Client: Which surface of the target, Stage V sporulation protein K, does this minibinder cover?

Target sequence: MVFSGNPGTGKTTVARIMSRIYRSLDILSKGHLVEVDRSGLVAGYVGQTALKTQEAVQKALGGVLFIDEAYALTTRGPQDYGQEAVETLLKAMEDHRDDLIVIVAGYIELMEEFVESNPGLESRFNRFIHFPDYTVEEMMGIFRMRCDKAGYTLAPEAGDELKRILAEKSKDSIGFGNARGVRNLFEKALSRQANRLAAMGQLTREQLMEIRAEDLEDASAEPEKDTDI

Starting binder: MSDEEEEVDEALDEFYRFMSQLVKKFKESGDKTPEEEREFKKDLIEMMIIFYVMNGFDDENLEKIIKVLKKLFRELR

The predicted pose of the binder on its target:
Amino acid sequence: MVFSGNPGTGKTTVARIMSRIYRSLDILSKGHLVEVDRSGLVAGYVGQTALKTQEAVQKALGGVLFIDEAYALTTRGPQDYGQEAVETLLKAMEDHRDDLIVIVAGYIELMEEFVESNPGLESRFNRFIHFPDYTVEEMMGIFRMRCDKAGYTLAPEAGDELKRILAEKSKDSIGFGNARGVRNLFEKALSRQANRLAAMGQLTREQLMEIRAEDLEDASAEPEKDTDI
Amino acid sequence: MSDEEEEVDEALDEFYRFMSQLVKKFKESGDKTPEEEREFKKDLIEMMIIFYVMNGFDDENLEKIIKVLKKLFRELR
Repeated sequence: MVFSGNPGTGKTTVARIMSRIYRSLDILSKGHLVEVDRSGLVAGYVGQTALKTQEAVQKALGGVLFIDEAYALTTRGPQDYGQEAVETLLKAMEDHRDDLIVIVAGYIELMEEFVESNPGLESRFNRFIHFPDYTVEEMMGIFRMRCDKAGYTLAPEAGDELKRILAEKSKDSIGFGNARGVRNLFEKALSRQANRLAAMGQLTREQLMEIRAEDLEDASAEPEKDTDI
Repeated sequence: MSDEEEEVDEALDEFYRFMSQLVKKFKESGDKTPEEEREFKKDLIEMMIIFYVMNGFDDENLEKIIKVLKKLFRELR
């Protein structure tokens, strides 16, 4: 099965729900999730990739093997051990089809290319589930849920500022990362709020646990920075 | 019951009726091997997952979804 969608759209969460459903209905014996990417399947030495892929499969037996950015397995380098991982995986899916579910995930265009690159992949990965970007309202809900869990409140005008920021960030959903972007925005807002409070005198509990619009404005203006050097 | 819960229940009931027709057609298409039946059960779960994603359901609806799938599995035999 193929899960297509941008980062932070809930693909892994749904895979975990799916594994629980399979267990509840006796399709899988354990119903756990093993999440891997290329680094979890492909080795840097000749002949070791099949062993590494087999280890990941063994951990996932009775459950779901979730392979994120699966198109990374079909890179065409001088030492393309990714093809060895794909061949090992396809054999394991056939050998263990009674007690193993494999989900491959990534961007829709790249996942289509990945599946079409090999008849074995095409025959085994013929069902796509698309995960659309979250709407601004859904991202607002995610932010508010994080506030509630952490015991924070939004100042009256912070909600309007949050909506404006999320509307702008949603124009580049891949860069922002949907729910991951909302989490990052929340964490940055908390950091800026703490800096703002450090310059103040005596504070009430409510002031300590309030996010103001200015905390969001500053957080939105600073992109995630890599080291300049 | 809230309007949102009523909308969820109505959507799930319509989807159940659709799924139940697929179960009926599957049974009517001839004798099935245990392997064919297990693959069809997987197909029913995958369709329910698509429905779950499209409707933005949360963990609170998971028990309702499992009940519907168990009902469909009993209709298979």

Consultant: A largely hydrophobic patch, formed by the target's helical Ile17, Met18, Ile21, Tyr22 and Leu25, loop residue Ile27 and strand residue Ile129, with Asp98 and Arg127 at its rim. The binder's second and third helices lie across it. All structures and outcomes here are computed from a model of the interface, not measured.

Client: What does Ile49Met+Leu62Val do?

Consultant: Predicted affinity rises sharply, making this the current lead. In the second helix, Met49 keeps the target's Met18 and trades Ile129 for Ile17. In the third, Val62 shifts from the target's Ile21 to Ile17. Flexible methionine and compact valine may fit well together around that isoleucine, though their contributions can't be separated.

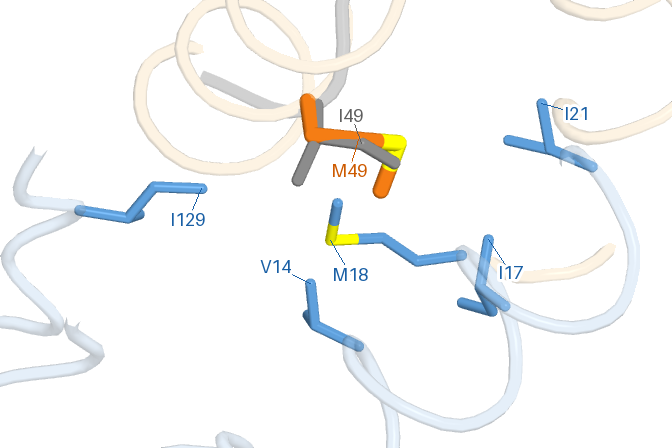
Ile49Met near the target's Ile17, Met18 and Ile129, with the old side chain gray, the new one orange and target residues blue. Each close-up shows one of several predicted models, with close polar atoms joined by dashes; the discussion ignores those that don't recur across predictions.

Client: And Asp43Ala+Ile45Leu?

Consultant: It comes out far behind in the prediction, with no reliable placement on the target. In the lead's second helix, Asp43 forms a salt bridge with the target's Arg127, and Ile45 nestles against Ile21, Tyr22 and Leu25. Losing the charge or reshaping that hydrophobic fit could be responsible.

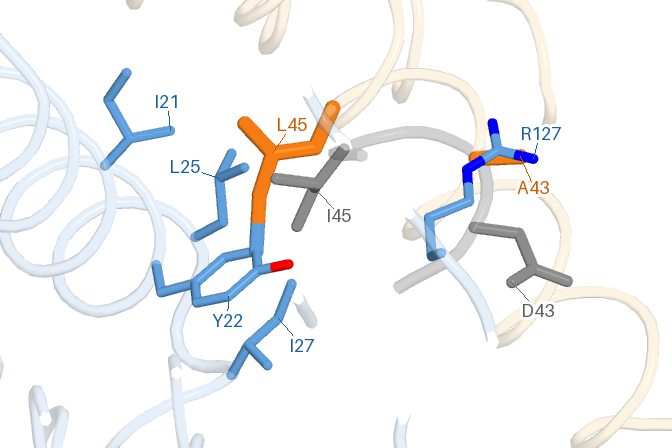
Ile45Leu and Asp43Ala with the target's Ile21, Tyr22, Leu25 and Arg127.

Client: What about Lys42Ala+Asp59Glu?

Consultant: The variant is far less likely to bind, by the model, and its position is uncertain. The binder's Lys42 rests against the target's Ile27, whereas Asp59, in the third helix, only grazes Thr13 and Ile17. I suspect alanine is too short to supply the lysine's hydrocarbon surface.

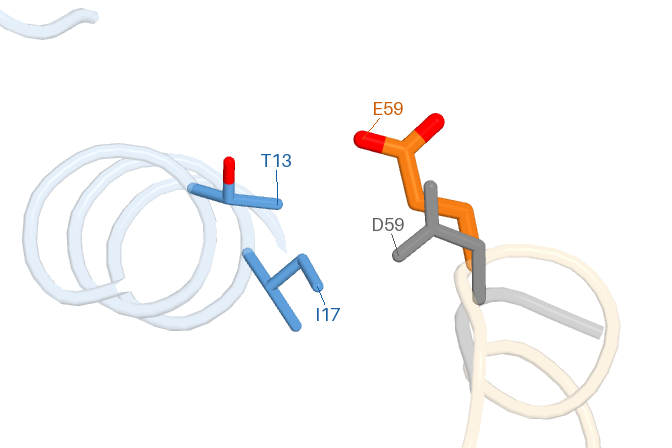
Asp59Glu beside the target's Thr13 and Ile17.

Client: How does Val62Trp+Lys70Phe fare?

Consultant: Predicted affinity falls steeply, and no dependable complex emerges. The lead's Val62 and Lys70, both in the third helix, meet the target's Ile17 and Leu25 respectively. Tryptophan may be too bulky for the valine's space, although Phe70 could contribute.

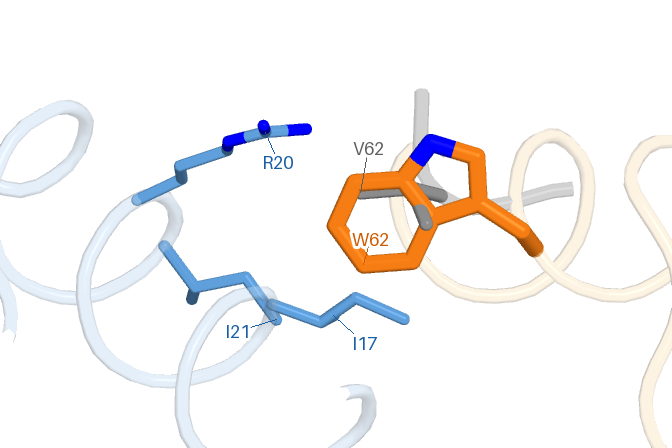
Val62Trp with the target's Ile17, Arg20 and Ile21.

Client: And Lys42Leu+Met47Lys?

Consultant: The prediction is essentially unchanged, so the lead stays. Leu42 leaves the target's Ile27 for Tyr22 and Ile101, suitable partners for a hydrophobic side chain, while the binder's Val53 loses Ile129. Position 47, also in the second helix, has no lasting target contact with either residue.

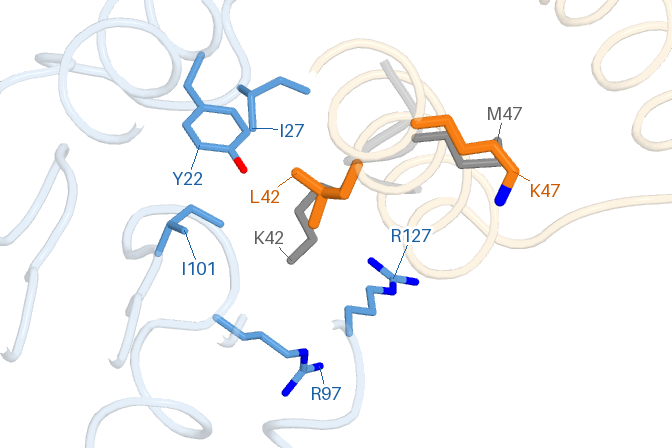
Lys42Leu and Met47Lys with the target's Tyr22, Ile27 and Ile101.

Client: What happens with Glu46Lys+Lys70Ala?

Consultant: This falls far behind in the prediction and can't be docked with confidence. The lead's Glu46, in the second helix, touches the target's Met1 and forms a salt bridge with Arg127. Lysine there might repel the arginine, while Ala70 probably can't reach the target's Leu25.

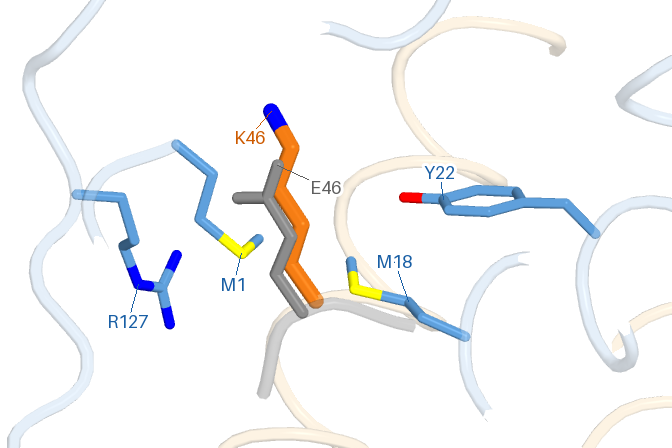
Glu46Lys near the target's Met1 and Arg127.

Client: And Met49Phe+Ile50Phe?

Consultant: Binding becomes much less likely, by the model, which offers no trustworthy arrangement. The lead's Met49 lies against the target's Ile17 and Met18, and Ile50 against Met1, Arg127 and Ile129. Adjacent rigid rings may crowd this surface despite being hydrophobic.

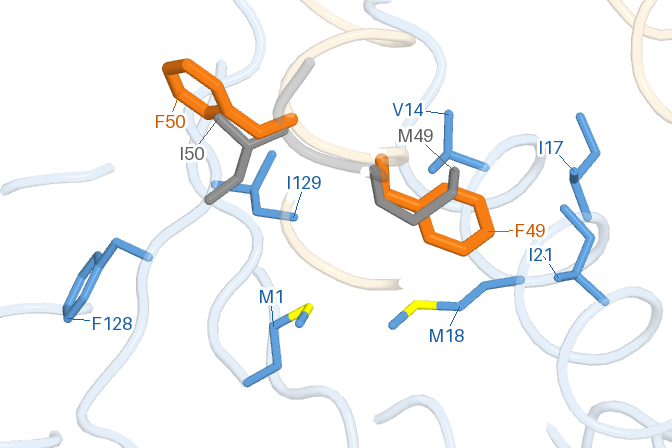
Met49Phe and Ile50Phe with the target's Met1, Ile17, Met18 and Ile129.

Client: What of Glu46Asp+Val62Gly?

Consultant: There is a large fall in predicted affinity, with no clear binding position. Aspartate retains the charge of the binder's Glu46 but may meet the target's Arg127 differently. Gly62 removes the side chain touching the target's Ile17 and could loosen the third helix. Either might be the cause.

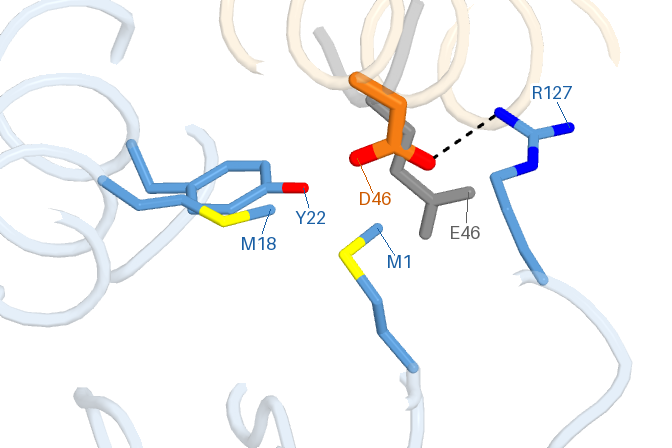
Glu46Asp beside the target's Met1 and Arg127.

Client: How about Phe18Glu+Lys42Leu?

Consultant: It comes out ahead in the prediction and becomes the current lead. Leu42 moves from the target's Ile27 to Tyr22 and Arg127. The binder's Glu39 gains a salt bridge with Arg127, while Val53 loses Ile129. Binder position 18, in the first helix, makes no steady target contact before or after. Since Leu42 gave no gain alongside Met47Lys, its partner replacement seems to matter, for reasons the contacts don't reveal.

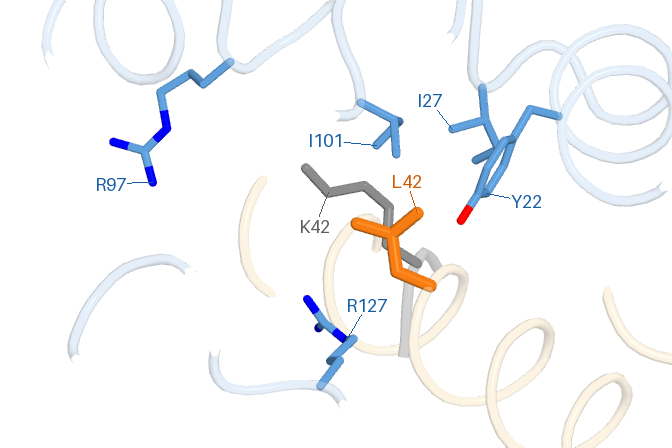
Lys42Leu with the target's Tyr22, Ile27 and Arg127.

Client: And Arg38Leu+Leu42Ser?

Consultant: Predicted affinity falls. In the second helix, Arg38 donates hydrogen bonds to the target's backbone at Ile27 and Asp98; Leu38 touches those residues but its side chain can't bond that way. Ser42 only brushes the target's Tyr22. The binder also loses Glu39's salt bridge and Lys41's contact with Ile27, which new contacts from Val53 to Ile129 and Phe73 to Ile27 apparently don't offset.

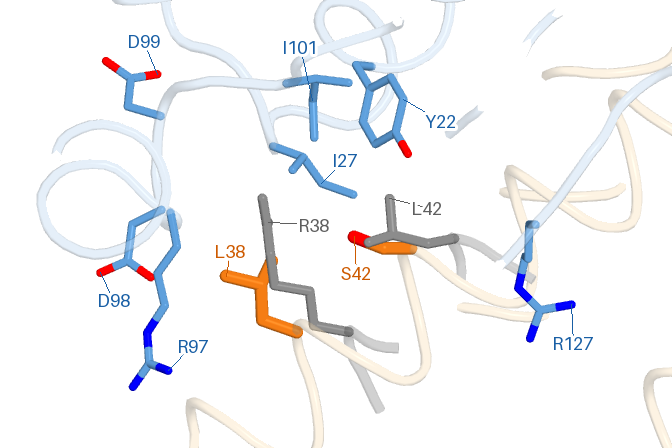
Arg38Leu and Leu42Ser with the target's Tyr22, Ile27, Asp98 and Arg127.

Client: What does Glu46Thr+Ile50Lys give?

Consultant: A design more likely to bind, by the model, which takes over as the current lead. Thr46 gives up the glutamate's salt bridge with the target's Arg127 and hydrogen bond to the Phe128 backbone, but still touches Met1 and Arg127 and adds Ile129. Lys50 leaves Ile129 and hydrogen-bonds to the Phe128 backbone, while Leu42 gains Ile101. The pair seems to swap jobs, with threonine covering the hydrophobic spot and lysine reaching the strand's backbone.

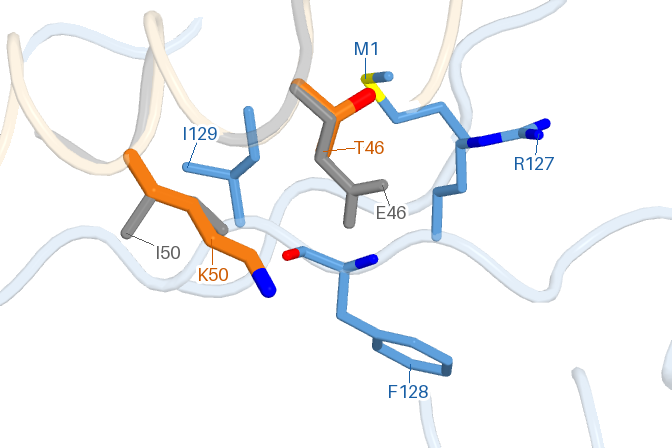
Glu46Thr and Ile50Lys with the target's Met1, Arg127, Phe128 and Ile129.

Client: And Thr46Tyr+Lys70Tyr?

Consultant: It draws level in the prediction, so the lead stands. Tyr46 keeps the threonine's partners and adds the target's Phe128, including a backbone hydrogen bond. However, the binder's Lys50 loses its bond there and Leu42 loses Arg127, so the changes may cancel. Tyr70 meets the target's Leu25 as lysine does, suggesting that a ring at 70 wasn't the main trouble in Val62Trp+Lys70Phe.

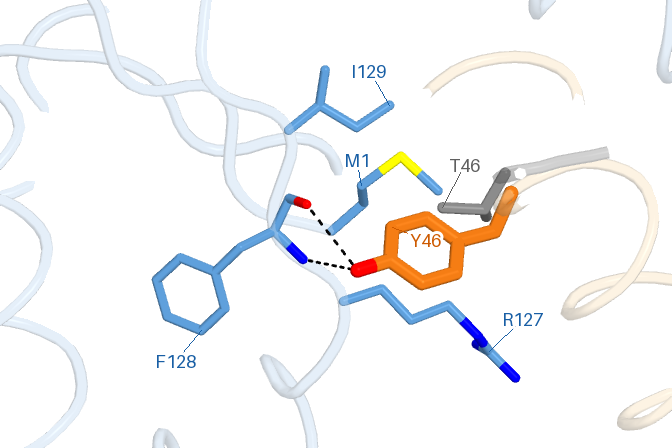
Thr46Tyr beside the target's Met1, Arg127, Phe128 and Ile129.

Client: What about Ser29Thr+Asp59Glu?

Consultant: Predicted affinity holds about steady, and neither replacement is kept. The longer Glu59 makes fuller contact with the target's Thr13 and Ile17, while the binder's Leu42 loses Ile101. Position 29, in the first helix, has no persistent target contact either way. Glu59 being tolerated here points toward Lys42Ala as the cause of the earlier drop.

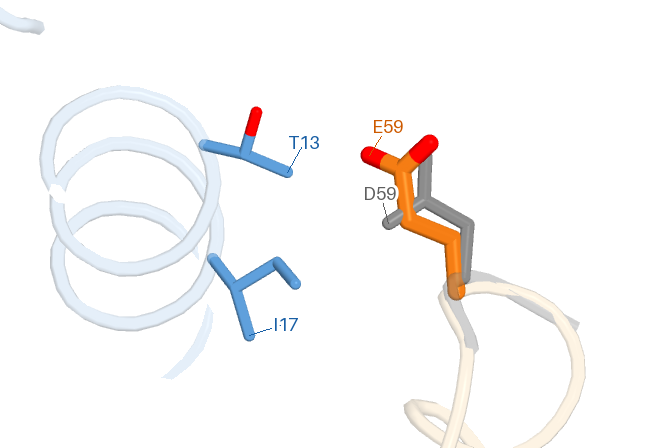
Asp59Glu near the target's Thr13 and Ile17.

Client: How does Ile65His+Leu69Ile do?

Consultant: It lands far behind in the prediction. In the third helix, His65 loses the isoleucine's faint touch on the target's Ile21. Ile69 still meets Leu25, and the binder's Leu42 gains Ile27. These small shifts don't explain the drop; a more polar histidine or a beta-branched isoleucine might unsettle the helix.

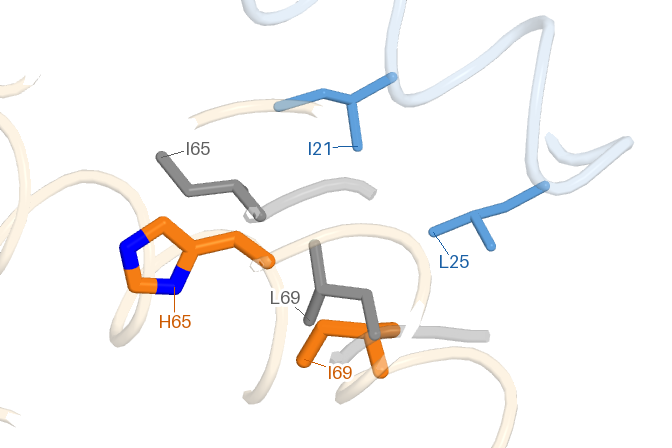
Leu69Ile and Ile65His with the target's Ile21 and Leu25.

Client: And Tyr52Phe+Asp59Glu?

Consultant: By the model, it is about as likely to bind, so the lead remains. Phe52, in the second helix, keeps the target's Ile17 but loses Val14, and Glu59 again settles against Thr13 and Ile17. The tyrosine's hydroxyl looks dispensable, at least in this pairing.

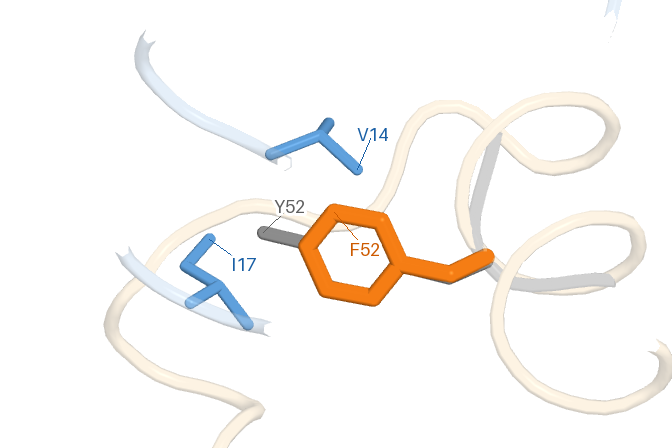
Tyr52Phe with the target's Val14 and Ile17.

Client: Which design is best overall?

Consultant: The one carrying Phe18Glu+Lys42Leu+Glu46Thr+Ile49Met+Ile50Lys+Leu62Val. It comes out far ahead of the start in the prediction, with a confidently modelled interface.

Final binder: MSDEEEEVDEALDEFYREMSQLVKKFKESGDKTPEEEREFKLDLITMMMKFYVMNGFDDENVEKIIKVLKKLFRELR

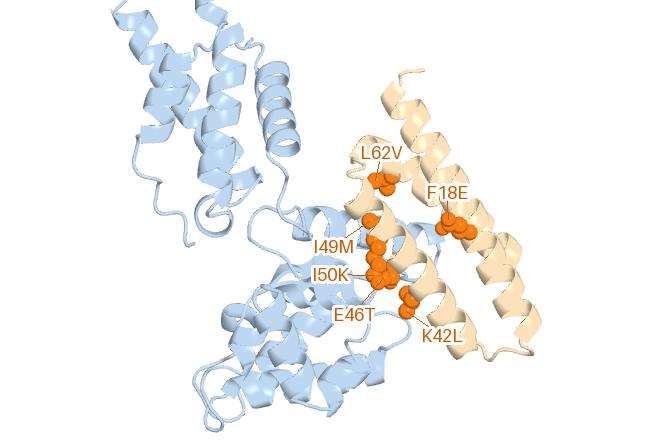
The whole final complex, with the target pale blue, the binder pale orange and side chains that differ from the start as orange spheres.

Client: So what does this target want from a binder?

Consultant: The predictions favor medium-sized hydrophobic side chains over the target's helix: the binder's Ile45 against Ile21, Tyr22 and Leu25, Met49 and Val62 around Ile17, Ile66 on Ile21, and Leu69 on Leu25. Leucine suits binder position 42, beside the target's Tyr22 and Ile101, while 52 accepts tyrosine or phenylalanine and 70 lysine or tyrosine.

At the rim, they favor polar partners: the binder's Arg38 for the backbone at Ile27 and Asp98, Glu39 and Asp43 for Arg127, and Lys50 for the Phe128 backbone, with Thr46 covering Ile129.

They disfavor tiny residues at binder positions 42, 62 and 70, large rings at 49, 50 and 62, and lysine or aspartate at 46. Even conservative replacements at 45 and 69 deserve caution, as does histidine at 65. Every variant changes two residues, so each individual preference remains an inference.